User: What is the target, and what is its binding site like?

Advisor: It is lipid A 3-O-deacylase from Rhodobacterales. The site is a broad, mostly hydrophobic surface of beta strands, bordered by loops.

User: Here is the target sequence: MQIKPLLAALFLMTSPAVAGDLAPDYAVLPLASHHYGDWGEEDGDDFNEFNPGLMFTWAERAYGLNYTFGAYRDSRSDTSLHLSAAKMWDIGPQAQAGIVGAYIHSFGDGYTGFAPSLQVSYKSVFLNAATGYDDGIYGVISTGIIIPLGR

The starting design is a 63-residue minibinder with three helices: NDDEEVYRDFPSALFDDDKDGLKRALRFAARQLKEAVDRYGDPFAEIARDVVLDALDALDADD

Co-folded model of the target and the binder:
Amino acid sequence: MQIKPLLAALFLMTSPAVAGDLAPDYAVLPLASHHYGDWGEEDGDDFNEFNPGLMFTWAERAYGLNYTFGAYRDSRSDTSLHLSAAKMWDIGPQAQAGIVGAYIHSFGDGYTGFAPSLQVSYKSVFLNAATGYDDGIYGVISTGIIIPLGR
Amino acid sequence: NDDEEVYRDFPSALFDDDKDGLKRALRFAARQLKEAVDRYGDPFAEIARDVVLDALDALDADD
Repeated sequence: MQIKPLLAALFLMTSPAVAGDLAPDYAVLPLASHHYGDWGEEDGDDFNEFNPGLMFTWAERAYGLNYTFGAYRDSRSDTSLHLSAAKMWDIGPQAQAGIVGAYIHSFGDGYTGFAPSLQVSYKSVFLNAATGYDDGIYGVISTGIIIPLGR
Repeated sequence: NDDEEVYRDFPSALFDDDKDGLKRALRFAARQLKEAVDRYGDPFAEIARDVVLDALDALDADD
């Protein structure tokens, strides 16, 4: 990814001239994760669980889904890109729950993968859970902050 | 098999507004988080489990 096109895209996203469907509705700040269960890797207890980043969400776009794009520090201390689609249901005042499908690309080892997960949010806080079973339970709980970007 | 069946519903939950698919996935996550609490005494997994269970209760009340 070339830096100049990324910077131009970020500038356009915040410009009044491209307001409306092109402007993101939320900023998302991933912060931390928690790994649990049986990870089958040789070095499964070396996860970096402080995962700051910056992502943006375009809510209720194509197919009524929320789309999120951004970058964060992953559990191997490398930079990863995140691109996801989510279906969120309102479950109460300032509360939502839903399903997230994310593509993740690591700039460290070049890994690219798809990860389904579940997400619950309340006010500005989200909790995301990706969990599975492969000869024992395993999973990752991720948390962070959602910031409305206005109108 | 159950785990695979839950994740096979994932496209339907995203594109077809499949509330039942979301509930099945949340129940699966709650079971996994409960096992993490029981096995490791993990207080963060306990909070996550309670959040997932609250979301399930809210979704059931909407029916």

How are its mutants compared?

Advisor: Each carries substitutions in the binder and is compared with the reference, the best design so far, from which it is made. All structures and outcomes here are predictions, and none is a measurement.

User: What does Asp3Val + Leu14Tyr + Gln32Val do?

Advisor: In helix 1, Asp3 grazes target Tyr133, and Leu14 rests on target Leu65, Ala86 and Ile99. In helix 2, Gln32 meets target Thr131 and Ile137 and hydrogen-bonds to the Gly132 backbone. The mutant scores far below the reference, with no reliable binding pose. Crowding by tyrosine or loss of the hydrogen bond could be responsible.

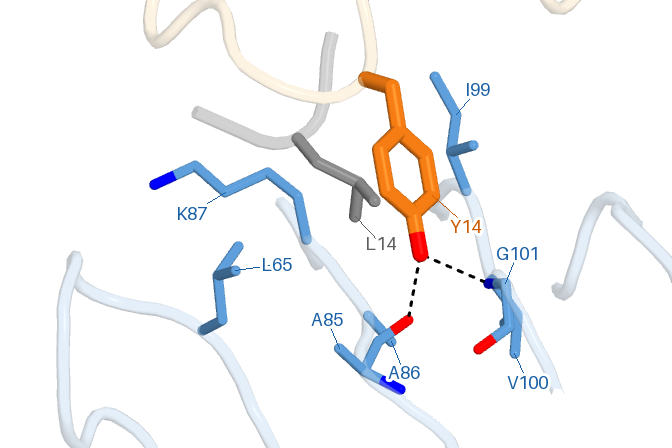
Leu14Tyr near target Leu65, Ala86 and Ile99, with the old side chain gray, the new one orange and target residues blue. Dashes in these pictures mark polar contacts in a single prediction; the discussion ignores those that don't recur across predictions.

User: And Ala55Val?

Advisor: Ala55, in helix 3, lightly touches target Ile91, Ala97 and Val120. The modelled interface deteriorates sharply, and the binder's placement becomes uncertain. Although the surroundings are hydrophobic, there may be no room for a branched side chain.

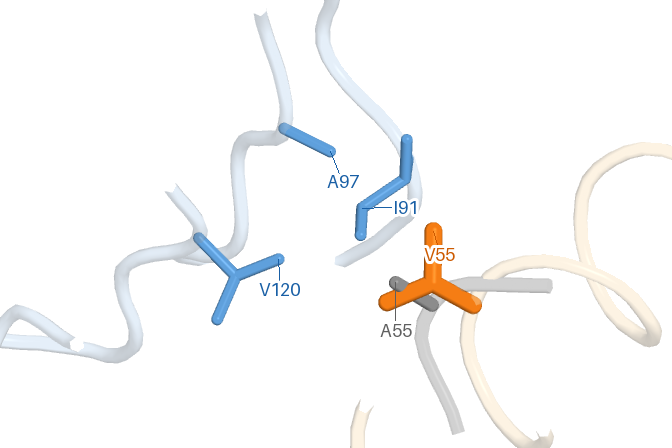
Ala55Val beside target Ile91, Ala97 and Val120.

User: How does Lys19Phe fare?

Advisor: Lys19, in helix 2, brushes target Trp89. This mutant is inferior by the score. No dependable pose emerges, so nothing shows the two aromatic rings stacking.

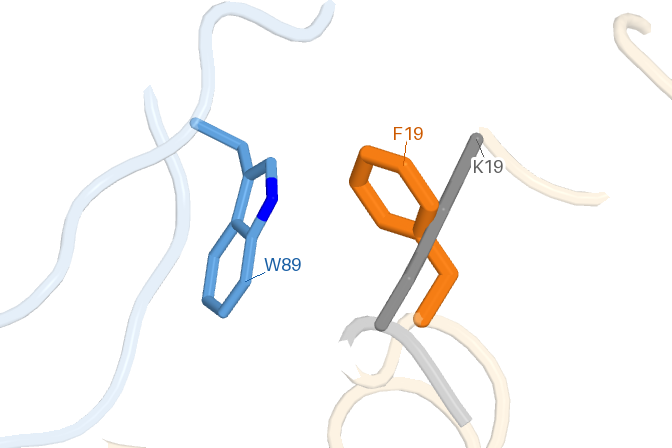
Lys19Phe next to target Trp89.

User: What about Lys19Trp?

Advisor: It replaces the same lysine at the edge of target Trp89, and scores far below the reference. The binder cannot be placed confidently. Both aromatic results suggest that this position prefers a flexible or positively charged side chain.

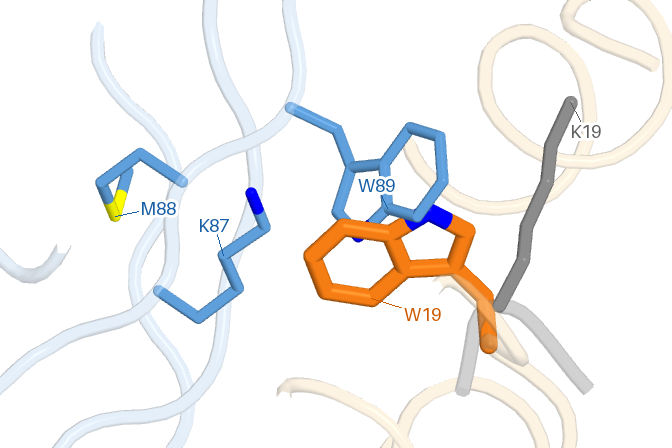
Lys19Trp overlaid on the reference pose, with target Lys87, Met88 and Trp89.

User: What happens with Asp62Gln?

Advisor: Asp62, at the end of helix 3, has no consistent target contact. The modelled interface improves, and this mutant becomes the reference. Gln62 hydrogen-bonds to the backbone of target Asp90, probably because glutamine reaches farther and can donate a hydrogen bond. Removing a negative charge near that aspartate may also help.

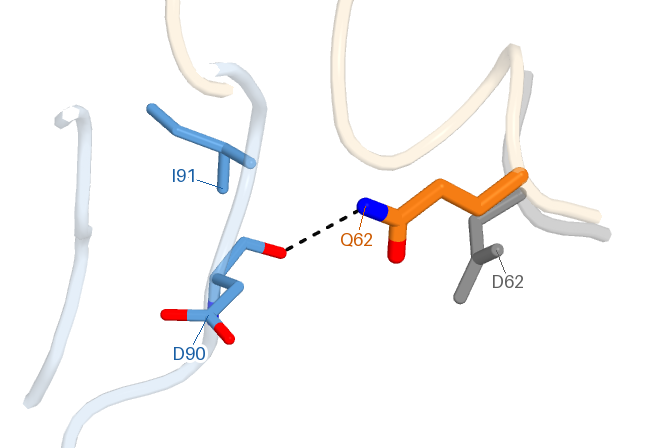
Asp62Gln with target Asp90 and Ile91.

User: How does Val6Phe + Leu22Phe + Ala25Leu compare?

Advisor: Val6, in helix 1, makes no lasting contact. In helix 2, Leu22 lies against target Trp89, Ala97, Gly98 and Ile99, and Ala25 against target Leu118. The mutant scores above the reference, so all three substitutions carry forward.

Phe6 reaches target Pro116, Phe22 keeps the leucine's partners, and Leu25 only skims target Ile99 and Leu118. Binder Tyr7 and Gln32 lose their hydrogen bonds to the target backbone, and binder Leu33 leaves target Ile141. Added aromatic packing may outweigh these losses, though no single substitution can be credited.

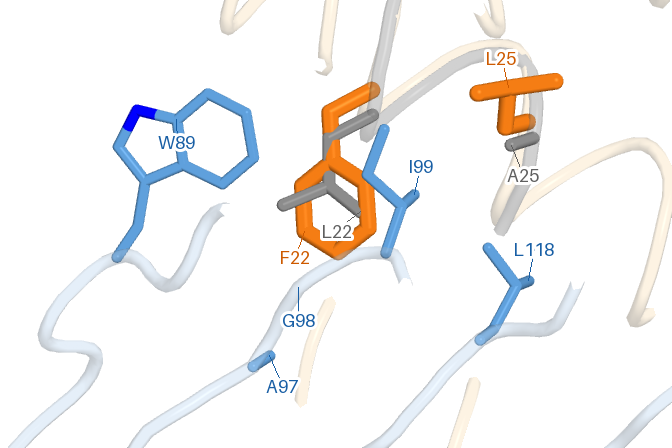
Leu22Phe + Ala25Leu among target Trp89, Ala97, Gly98, Ile99 and Leu118.

User: What follows from Phe10Gln + Leu25Ile + Ala45Tyr?

Advisor: Phe10, in helix 1, covers target Ile99, Val100, Gly101 and Pro116. Leu25 has its light contacts, and Ala45, in helix 3, grazes target Ile141. By the score the mutant is greatly inferior, and its pose is unresolved. Exchanging a broad hydrophobic ring for a polar amide is a plausible cause, but the other substitutions may contribute.

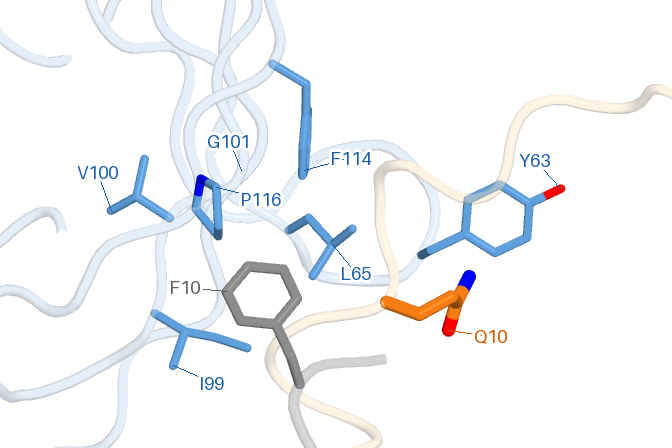
Phe10Gln overlaid on the reference pose, near target Ile99, Val100, Gly101 and Pro116.

User: And Ala29Thr + Tyr40Arg + Asp42Ile?

Advisor: In helix 2, Ala29 just reaches target Leu118 and Tyr40 leans on target Gly37. Asp42, in the following loop, contacts and hydrogen-bonds to target His34. The modelled interface deteriorates. Thr29 packs against target Leu118, but Arg40 finds no steady partner, and Ile42 touches target His34 without the hydrogen bond. Packing elsewhere is both gained and lost. The losses at binder positions 40 and 42 may tip the balance.

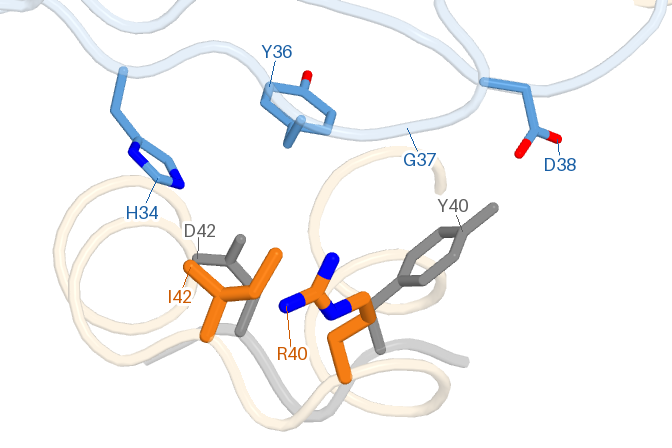
Tyr40Arg + Asp42Ile with target His34, Tyr36, Gly37 and Asp38.

User: What does Phe6Ser + Gln62Glu give?

Advisor: Phe6 sits on target Pro116, while Gln62 bonds to the backbone of target Asp90. The pair scores far below the reference and yields no trustworthy pose. Serine offers little packing surface, and glutamate brings negative charge without a hydrogen-bond donor, so either could be costly.

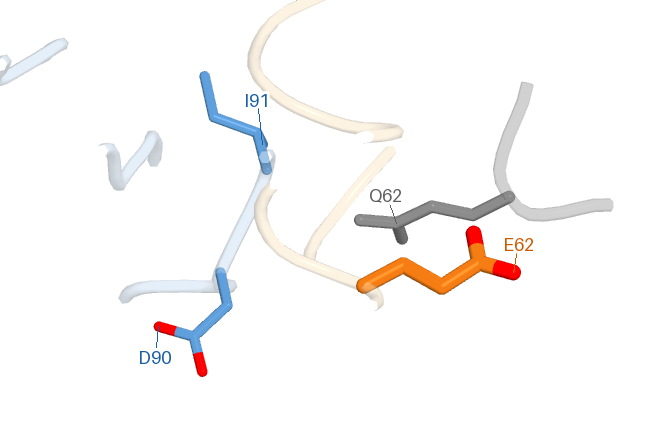
Gln62Glu overlaid on the reference pose, beside target Asp90 and Ile91.

User: How about Phe22Asn + Gln62Asn?

Advisor: Phe22 covers target Trp89, Ala97, Gly98 and Ile99, and Gln62 holds its bond to target Asp90. Here the modelled interface deteriorates severely, leaving the pose uncertain. Asparagine is probably too small and polar for the hydrophobic patch, and at position 62 it may fall short of the target backbone.

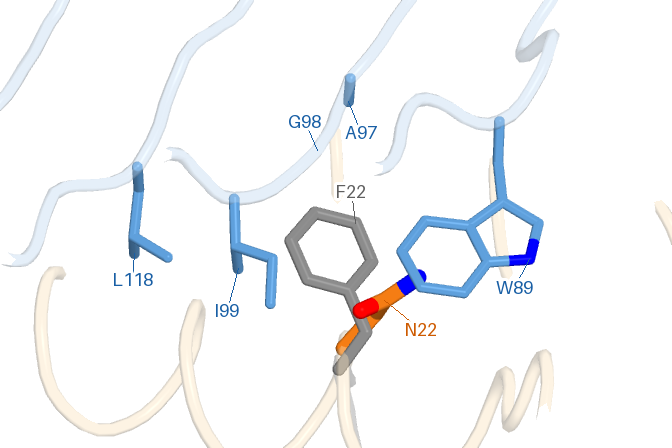
Phe22Asn overlaid on the reference pose, with target Trp89, Ala97, Ile99 and Leu118.

User: What is predicted for Asp18His + Lys19Glu + Ala58Glu?

Advisor: Asp18, in the loop before helix 2, brushes target Trp89, against which Lys19 now packs. Ala58, in helix 3, meets target Ile91. The mutant is far inferior by the score and has no convincing placement. A carboxylate against isoleucine would likely be unfavorable, as might the charge reversal at position 19, but their effects cannot be separated.

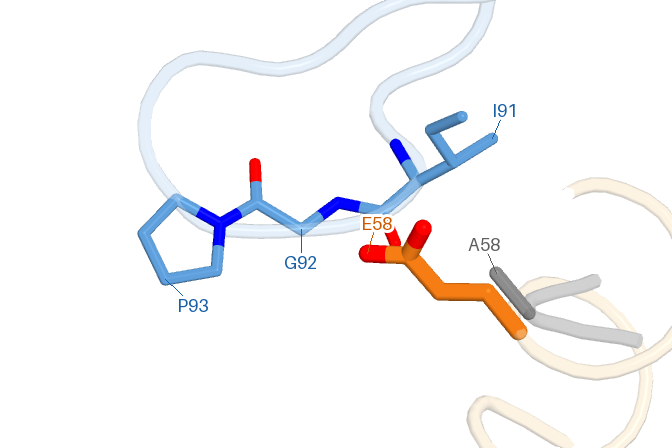
Ala58Glu overlaid on the reference pose, near target Ile91, Gly92 and Pro93.

User: And Phe6Tyr alone?

Advisor: This adds a hydroxyl to the ring resting on target Pro116. It scores far below the reference, without a reliable pose. The hydroxyl might be buried with no partner, but the contacts do not explain so large an effect.

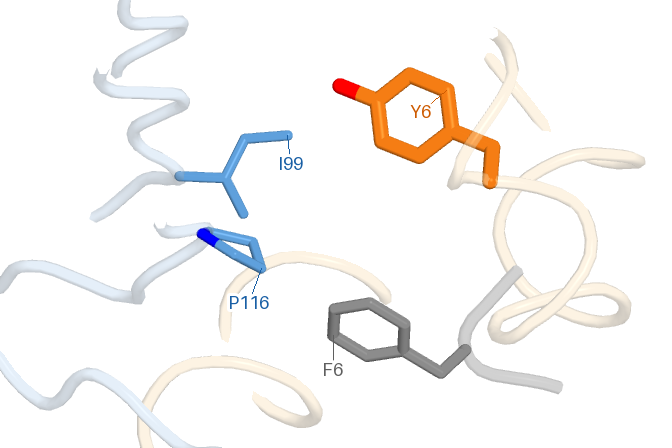
Phe6Tyr overlaid on the reference pose, with target Ile99 and Pro116.

User: How does Asp3His + Phe22Leu + Asp42Thr do?

Advisor: Asp3 now has no steady contact, Phe22 occupies the patch beside target Trp89, and Asp42 hydrogen-bonds to target His34. The modelled interface deteriorates greatly, and new contacts cannot be assigned. Leucine at position 22 is compatible with the starting pose, so the cause may lie in its changed surroundings or in the other substitutions.

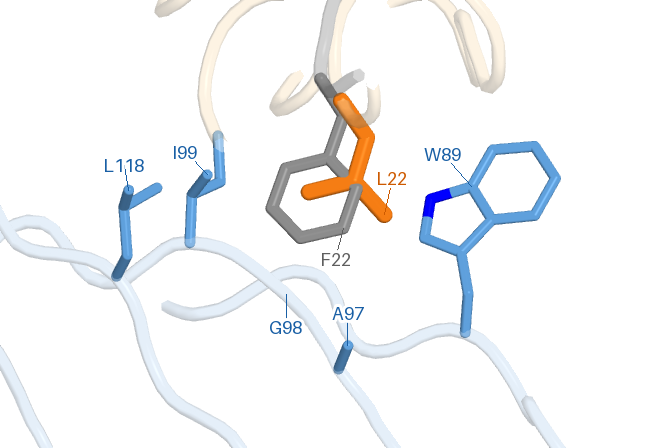
Phe22Leu among target Trp89, Ala97, Gly98, Ile99 and Leu118.

User: What about Phe22Asn by itself?

Advisor: It removes the ring from target Trp89, Ala97, Gly98 and Ile99 while keeping binder Gln62. The mutant scores far below the reference and lacks a settled pose. This substitution is therefore damaging on its own, which supports a need for hydrophobic bulk here.

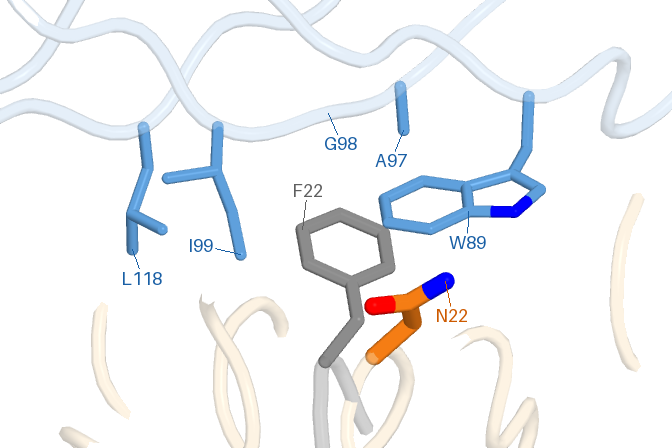
Phe22Asn facing target Trp89, Ala97, Gly98, Ile99 and Leu118.

User: What comes of Phe10Ile + Gln32Lys?

Advisor: Phe10 spans target Ile99 to Gly101 and Pro116, and Gln32 touches target Thr131. The result is much inferior by the score, with the binding geometry in doubt. Glycine leaves a flat stretch of strand that a ring may cover better than isoleucine or glutamine, although neither replacement of Phe10 is tested alone.

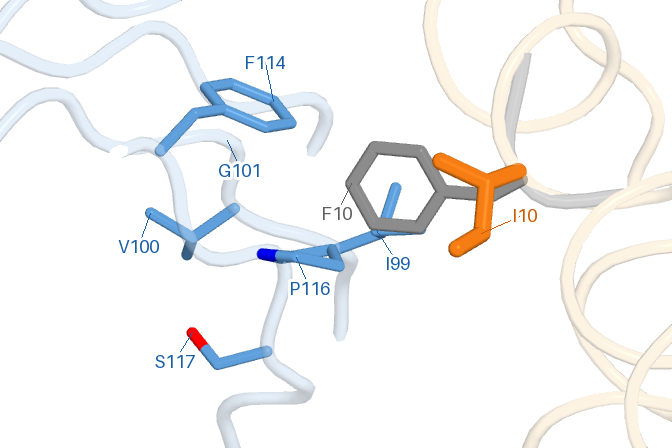
Phe10Ile near target Ile99, Val100, Gly101, Phe114 and Pro116.

User: And Glu35Tyr + Ala36Leu?

Advisor: Both lie in helix 2, Glu35 against target Ile137 and Ala36 against target Tyr36. The modelled interface deteriorates sharply. Tyr35 has no consistent partner, while Leu36 still meets target Tyr36. Binder Val51 gains target Leu127, but binder Phe10 and Gln32 lose target Val100 and Thr131, respectively. The added bulk may shift how the binder sits.

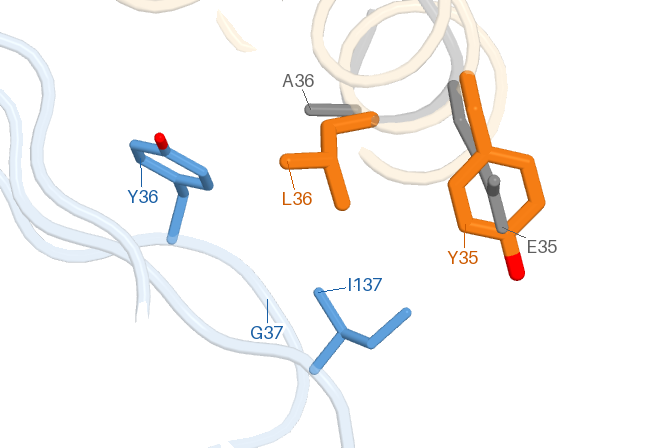
Glu35Tyr + Ala36Leu with target Tyr36, Gly37 and Ile137.

User: What does Asp3Ala + Pro11Phe do?

Advisor: Neither Asp3 nor Pro11, both in helix 1, contacts the target consistently. The mutant is superior by the score and becomes the reference. Ala3 meets target Tyr133, and Phe11 meets target Phe114. Binder Phe6 also gains target Tyr133, and binder Tyr7 gains target Phe114 and Pro116. More nonpolar surface, perhaps with a more regular helix once proline is gone, could explain the joint gain.

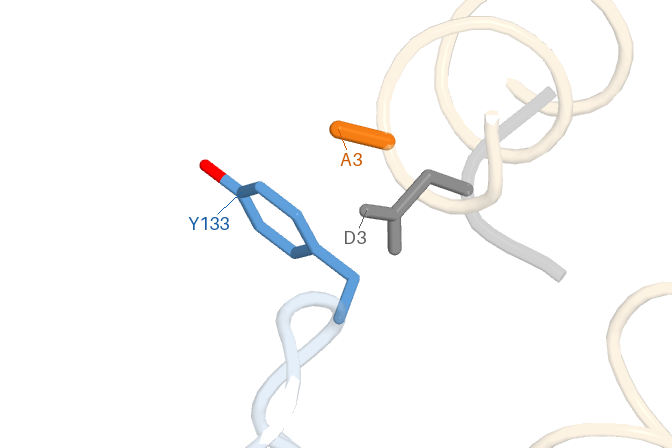
Asp3Ala beside target Tyr133.

User: How does Ala13Ile + Leu14Val + Ala55Leu compare?

Advisor: Ala13, in helix 1, touches target Ile99, and Leu14 rests on target Leu65, Ala86 and Ile99. Ala55 skims target Ile91, Ala97 and Val120. This combination scores far below the reference, with no dependable pose. Beta-branched residues may weaken helix 1, and leucine, like valine, may be too large at position 55.

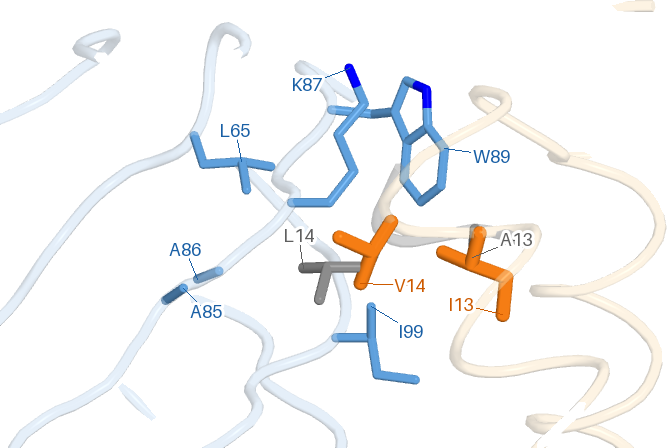
Ala13Ile + Leu14Val near target Leu65, Ala86, Trp89 and Ile99.

User: Which design is best overall?

Advisor: The one carrying Asp3Ala + Val6Phe + Pro11Phe + Leu22Phe + Ala25Leu + Asp62Gln. It scores far above the start, and its interface is predicted with confidence.

Its sequence is: NDAEEFYRDFFSALFDDDKDGFKRLLRFAARQLKEAVDRYGDPFAEIARDVVLDALDALDAQD

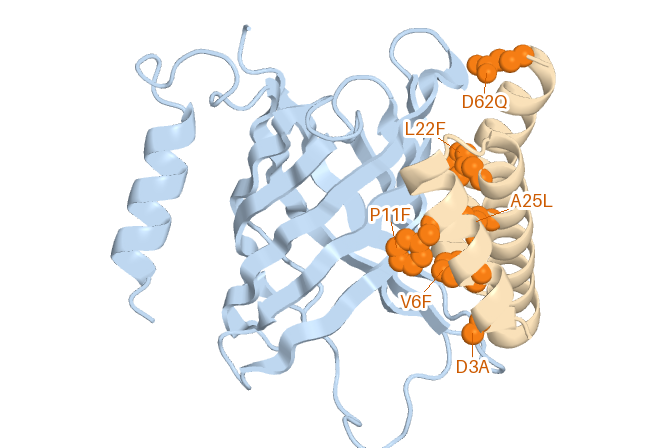
The whole final complex, with the target pale blue, the binder pale orange and side chains that differ from the start as orange spheres.

User: What does this target want from a binder?

Advisor: The predictions favor broad hydrophobic coverage of the strands. Binder Phe10, Leu14 and Phe22 surround target Ile99, with Phe22 extending to target Trp89 and Leu118. Binder Ala3, Phe6, Tyr7 and Phe11 continue that surface over target Phe114, Pro116 and Tyr133. In helix 3, nonpolar Ala48, Val51, Ala58 and Leu59 cover target Ile91, Val120, Leu127 and Ile141.

At the rim, the models favor polar groups with specific partners. Binder Gln62 bonds to the backbone of target Asp90, and it is the only gain traced to a single substitution. Binder Asp17 forms a salt bridge with target Lys87, binder Asp42 bonds to target His34, and binder Gln32 bonds to the backbone of target Gly132 and Gly136.

Single substitutions argue against asparagine at binder position 22, tyrosine at 6, phenylalanine or tryptophan at 19, and valine at 55. Less directly, the combined mutants suggest keeping Phe10 and Leu14, along with small residues at 13, 36 and 58. Predicted binding is best with aromatic rings over open hydrophobic patches and alanine where the helices appear to lie close to the target.